Interviewer: How does a nanobody grip a site that mixes greasy helix side chains, polar groups and a strand's hydrogen-bonding backbone? That is the problem posed by this DUF559 domain-containing protein from Myxococcia.

The target is: MKRKRVKPILRQRAAELRKNETSTEIVLWKYLRKKRMCGLTFRRQHPIGDFIVDFYCPKIGLVIELDGLVHKTQQERDVERSRLLQAIGCTIIRFENHLVFEQLDLVLGNIRTVCLALSSKG

The starting nanobody is: DVQLQESGGGLVQAGGSLRLSCAASGSIFSFDVMGWWRQAPGKEREFVARIGSNGRTRLADSVKGRFTISIDSAENTLALQMNRLKPEDTAVYYCFAINNGLYWGQGTQVTVSS

Modelled complex:
Amino acid sequence: MKRKRVKPILRQRAAELRKNETSTEIVLWKYLRKKRMCGLTFRRQHPIGDFIVDFYCPKIGLVIELDGLVHKTQQERDVERSRLLQAIGCTIIRFENHLVFEQLDLVLGNIRTVCLALSSKG
Amino acid sequence: DVQLQESGGGLVQAGGSLRLSCAASGSIFSFDVMGWWRQAPGKEREFVARIGSNGRTRLADSVKGRFTISIDSAENTLALQMNRLKPEDTAVYYCFAINNGLYWGQGTQVTVSS
Repeated sequence: MKRKRVKPILRQRAAELRKNETSTEIVLWKYLRKKRMCGLTFRRQHPIGDFIVDFYCPKIGLVIELDGLVHKTQQERDVERSRLLQAIGCTIIRFENHLVFEQLDLVLGNIRTVCLALSSKG
Repeated sequence: DVQLQESGGGLVQAGGSLRLSCAASGSIFSFDVMGWWRQAPGKEREFVARIGSNGRTRLADSVKGRFTISIDSAENTLALQMNRLKPEDTAVYYCFAINNGLYWGQGTQVTVSS
């Protein structure tokens, strides 16, 4: 069976994304911890129902998830996961891991915007 | 990908009214939260109003009693009724929606002259 040239490049890219998953959580946590985001308390790897979510703010019911490689099957599971979390009363936002490194200010701005929109004192 | 498009902006005298609309490319009921932000020249964006999927609304203190946010299910649009407008309401108004992400419209200009 012949190996395609493009397949090794895709394998390398996938490995790079997996290597950086913990790093993206560490980077984002620096800005969420100790009430640094809008004065709100966030928790990491928090259990909600049958799920463990990446970041959770109890006061406003906000779940933040960092997603690695995106595939059709992952998108279908993400939709079902979101619906179950929404049924519990959570609002979910998701960011691809590469955005945390490539566009951190955009990610933080979006999180701040959502936090303010969900807060009682807007 | 969700697309939001605002309409209804314009020039109005102080004390007047405007109604903004935001059309969504998908069902408006698929969002957890929809609402409006605004940005005046040289200022940071500021929250105006939001409505949740349960129909509960929240407005910024600066617009309470003057603005009303609602969903028109027949038109599949979000609306912002703005009454007793003041010059300080002058801004670009952005529709936003939250569902598995944050989505923005392109904005519509509202200018309130004294």

Designer: The binder's CDR3 meets the strand and neighbouring helices, while CDR2 and framework aromatics cover the target's C-terminal end. Numbering is sequential along each chain, with no antibody scheme. All structures and outcomes here are computed, and none is confirmed by experiment.

Interviewer: With that binder as the baseline, what does R50L/N99Y/L102W do?

Designer: Predicted affinity falls sharply. Binder R50 and N99 normally hydrogen-bond to the target's A117 backbone and Q86, and L102 rests against its helix. The mutant has no reliable placement, and blame cannot be divided.

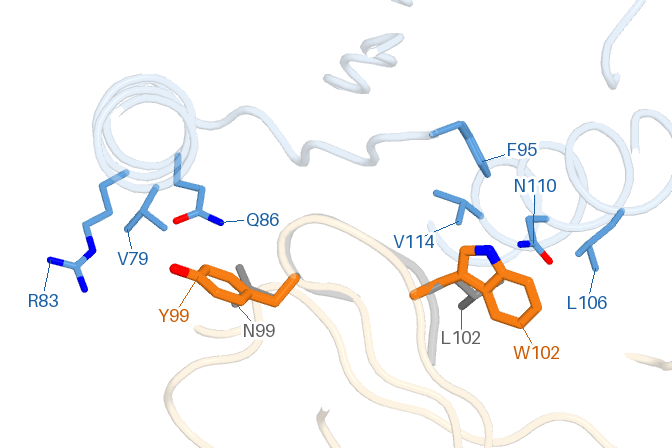
L102W and N99Y overlaid on the baseline pose near target Q86, N110 and V114, with old side chains gray, new ones orange and target residues blue. Throughout, dashed lines are the polar contacts of just the one model drawn; some don't hold up in repeat predictions, and the text doesn't count them.

Interviewer: And I98L alone?

Designer: It scores far below the baseline. Isoleucine packs against target V114, whereas leucine yields no convincing complex. They are equal in size, so branching next to the backbone may matter here.

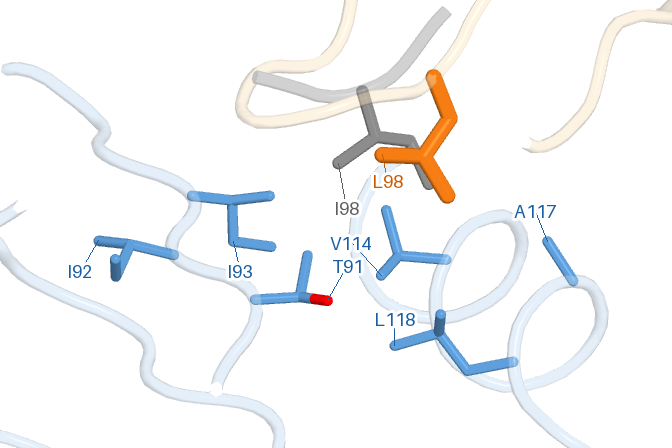
I98L beside target T91, I93 and V114.

Interviewer: What about R58H/I98Y/N99K?

Designer: This is predicted to weaken binding greatly. It changes the residues touching target S119, V114 and Q86, and the docking becomes uncertain. Tyrosine could crowd position 98, but that is untested alone.

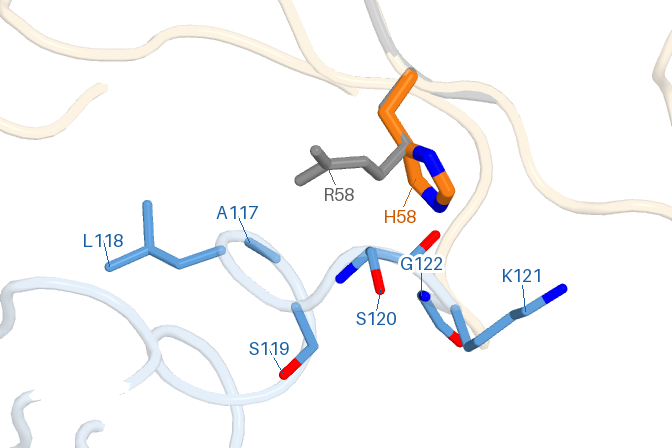
R58H overlaid on the baseline pose near target S119 and S120.

Interviewer: How does I98Q/N100M/L102G fare?

Designer: It ranks far lower, with no dependable pose. Glutamine puts a polar group where isoleucine meets target V114, methionine lacks the amide suited to target S82, and glycine removes a helix-packing side chain. Any could contribute.

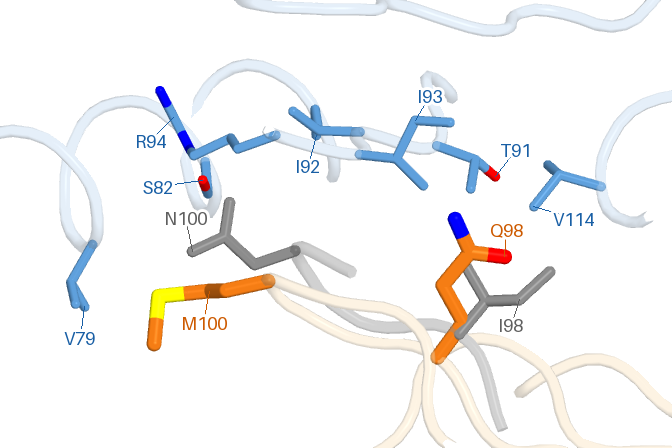
N100M and I98Q overlaid on the baseline pose near target S82, I92 and V114.

Interviewer: And F29L/G52L/I98V?

Designer: Predicted affinity rises, making this the baseline. Valine keeps isoleucine's branching and its contact with target V114. Binder L52 grazes target A117 and L118, position 29 still makes no lasting contact, and binder R50 gains packing against A117. The credit belongs to the set.

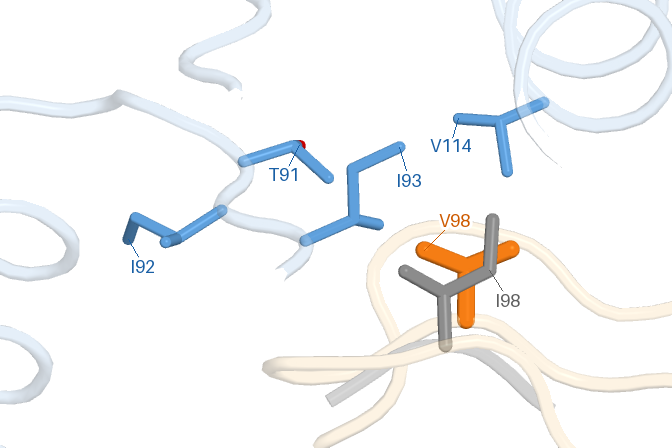
I98V beside target T91, I93 and V114.

Interviewer: What follows from R50L/N99D?

Designer: The mutant is expected to reduce affinity severely, and its placement is unresolved. Leucine cannot reproduce arginine's hydrogen bonds to the backbone of target A117 and S119, though the new charge at 99, formerly bonded to target Q86, could also matter.

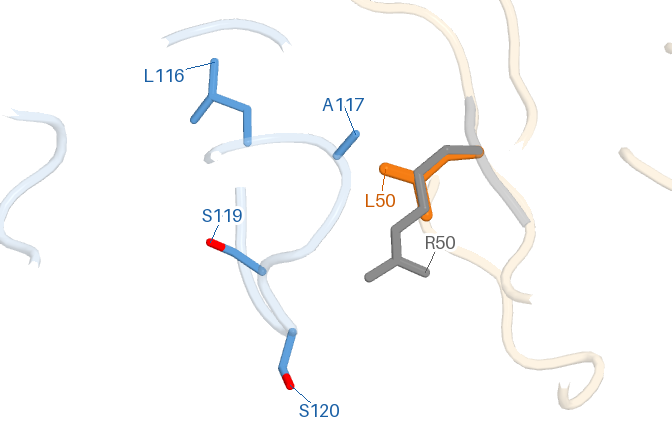
R50L overlaid on the baseline pose near target A117 and S119.

Interviewer: What about F96L/V98S/N99Y?

Designer: It scores far below the baseline, without a trustworthy pose. Binder F96 and V98 cover target A117 and V114, so smaller or more polar replacements may leave that patch poorly buried. The amide facing target Q86 goes too.

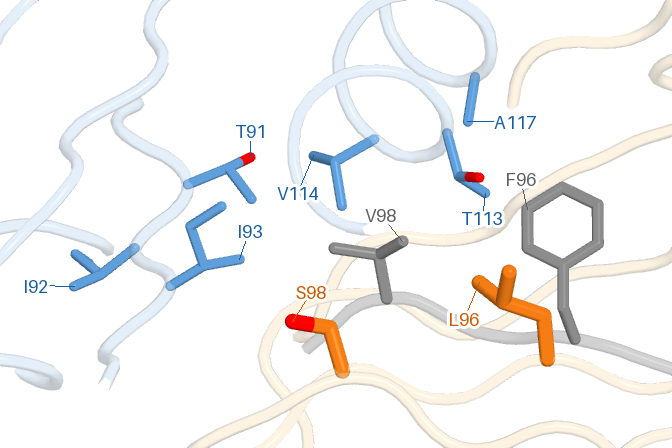
V98S and F96L near target V114 and A117.

Interviewer: And R56W/V98A/L102K?

Designer: Predicted affinity falls steeply, and no clear docking emerges. Binder R56 only brushes target S120, so I suspect the other two mutations: alanine offers target V114 less surface, and lysine brings charge to a packing position.

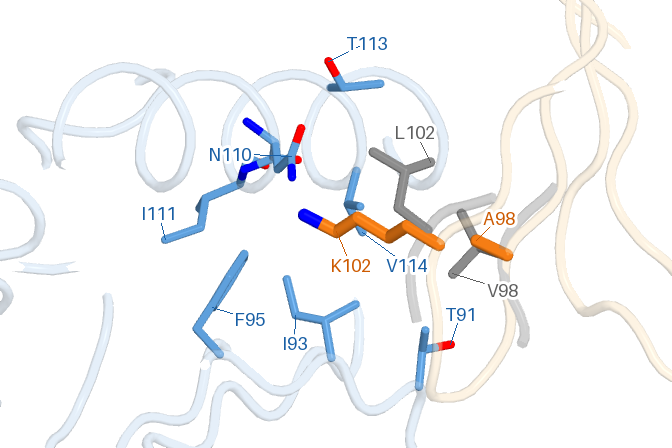
L102K and V98A overlaid on the baseline pose near target N110, T113 and V114.

Interviewer: What does N99S/N100D do?

Designer: It ranks about level, so the baseline stays. The asparagines' hydrogen bonds to target Q86, S82 and the I92 backbone give way to light touches around the strand. Those bonds seem dispensable here, at least with small polar replacements.

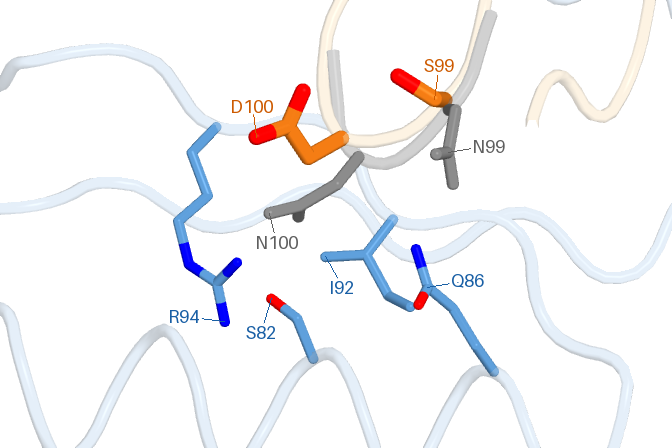
N100D and N99S near target S82, Q86, I92 and R94.

Interviewer: And L52W/R58L/N100Y?

Designer: That is predicted to weaken binding drastically, leaving the pose in doubt. Binder R58 can no longer donate its hydrogen bond, which in this baseline reaches the target's L116 backbone. The two large rings may also fit badly.

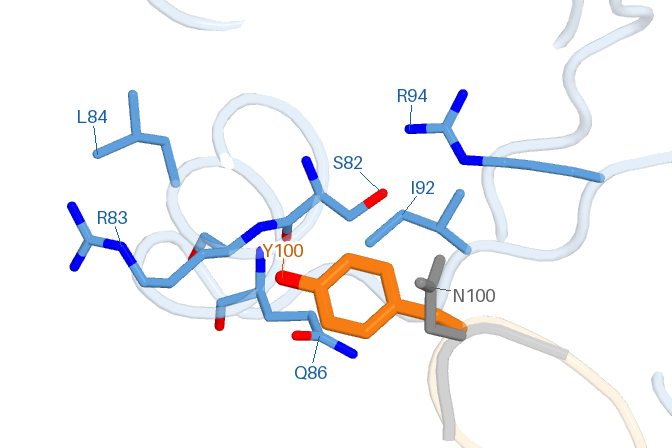
N100Y overlaid on the baseline pose near target S82, I92 and R94.

Interviewer: How about L102V alone?

Designer: It scores above the baseline and replaces it. Leucine touches target N110, T113 and V114, while valine keeps only N110. However, binder W104 gains a hydrogen bond to N110, perhaps because the shorter neighbour lets it settle differently.

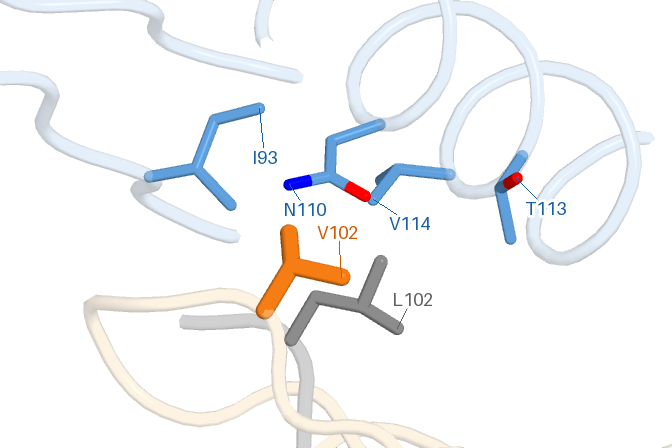
L102V beside target N110, T113 and V114.

Interviewer: And G101K/V102L?

Designer: It is expected to enhance affinity and becomes the baseline. The restored leucine packs against target N110 and T113. Binder D32 gains packing on target Q86 and a hydrogen bond to the I92 backbone, while binder W104 loses its N110 bond and F96 its contact with target T113.

Only G101K separates this mutant from the F29L/G52L/I98V baseline, so lysine earns the gain over that design. It merely skims target I93, so its own contacts explain little.

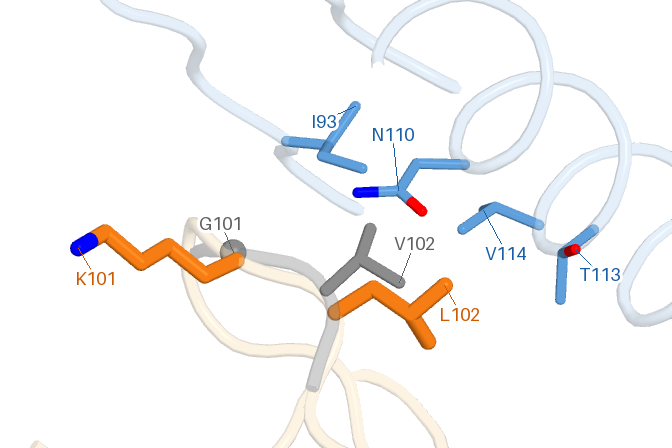
V102L and G101K near target I93, N110 and T113.

Interviewer: What about D32S/V33L/R50Y?

Designer: It ranks much lower, with no credible arrangement. Binder D32 bonds to target Q86 and I92, V33 packs against target L118, and R50 bonds to the target's A117 backbone. Altering all three obscures the cause.

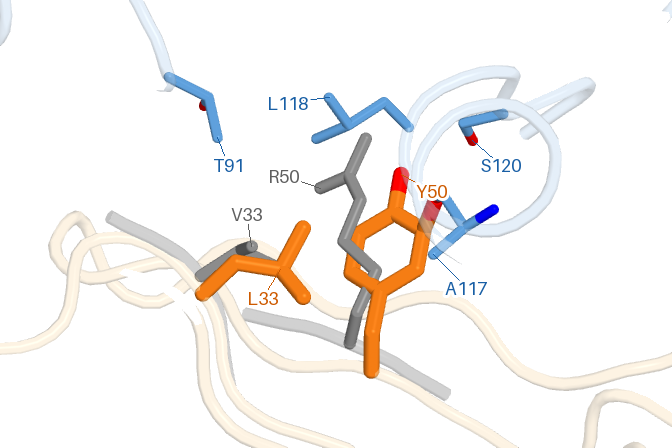
R50Y and V33L near target A117 and L118.

Interviewer: And D32N/V98I/N99R?

Designer: Predicted affinity falls, though the complex holds together. Binder N32 keeps the bond to target Q86 but loses the one to I92. Position 98 switches from target T91 to V114, and binder R99 only grazes Q86 and I92. Unchanged binder N100 loses its bonds to target S82, I92 and R94, suggesting that the loop shifts.

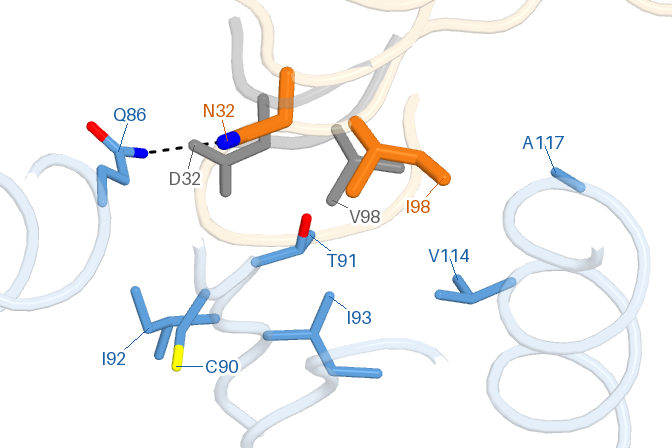
D32N and V98I near target Q86, T91, I92 and V114.

Interviewer: What happens with S30N/V33R/R58K?

Designer: It scores far below the baseline and cannot be placed reliably. Arginine at 33 brings bulk and charge where valine meets target L118, and lysine may not reproduce binder R58's bond to the target's S120 backbone. Binder S30 has only a faint contact with target Q86 to lose.

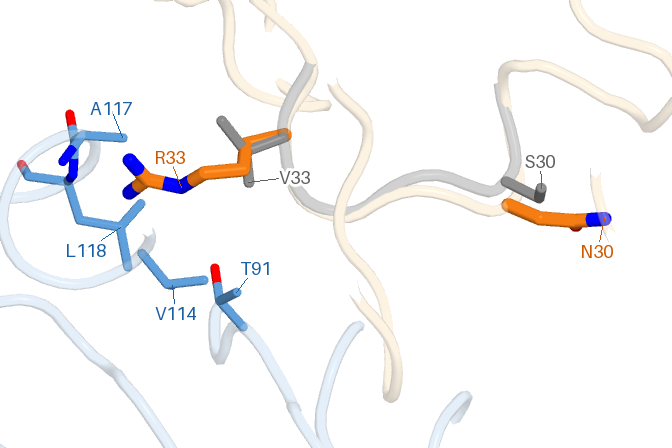
V33R and S30N overlaid on the baseline pose near target V114, A117 and L118.

Interviewer: And R50I/L102F?

Designer: It is expected to reduce affinity heavily, with the binding mode unresolved. Isoleucine cannot donate arginine's bond to the target's A117 backbone, and phenylalanine may be too bulky against target N110 and T113.

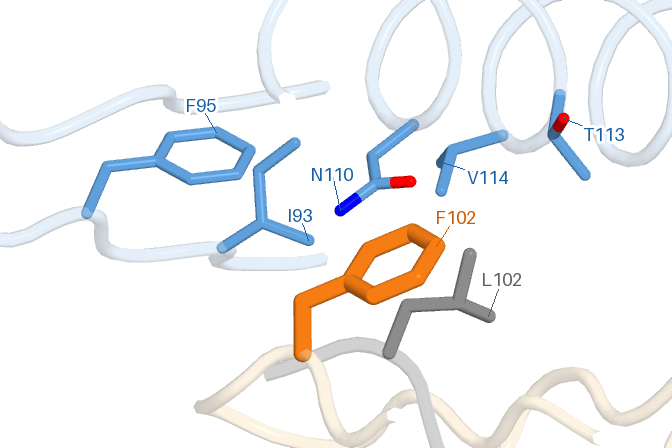
L102F beside target N110, T113 and V114.

Interviewer: Which design comes out best overall?

Designer: The one carrying F29L/G52L/I98V/G101K. It ranks far higher than the start, and its predicted interface is confident.

Its sequence is: DVQLQESGGGLVQAGGSLRLSCAASGSILSFDVMGWWRQAPGKEREFVARILSNGRTRLADSVKGRFTISIDSAENTLALQMNRLKPEDTAVYYCFAVNNKLYWGQGTQVTVSS

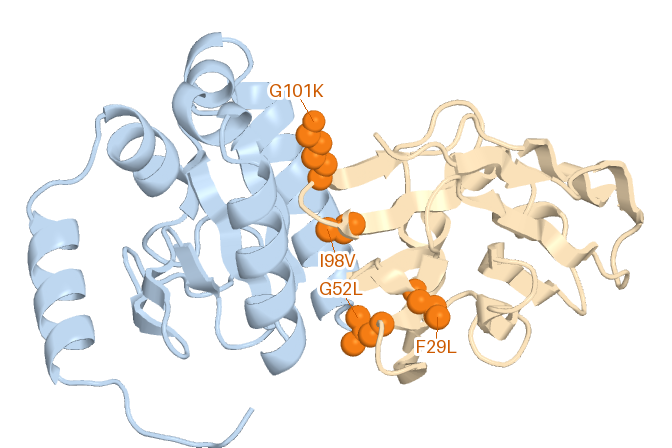
The final complex, with the target pale blue, the binder pale orange and side chains that differ from the start as orange spheres.

Interviewer: So what does this target want from a binder?

Designer: The predictions favor hydrophobic cover for the target's T113 to L118 stretch, supplied by binder V33, W37, F47, F96 and W104. Binder position 98 suits a β-branched hydrophobe, with valine in the best design, and 102 takes leucine or valine. Lysine is favored over glycine at 101.

Around that core, binder D32, N99 and N100 bond to target Q86, S82 and the strand backbone, although serine at 99 with aspartate at 100 is tolerated. Binder R50 and R58 reach the backbone at the helix end and are worth keeping, though neither is ever changed alone.

The clearest thing to avoid is leucine at 98. On evidence from combined mutations only, the predictions also disfavor aromatic rings at 98, 99, 100 or 102, and polar or tiny side chains at the packing positions.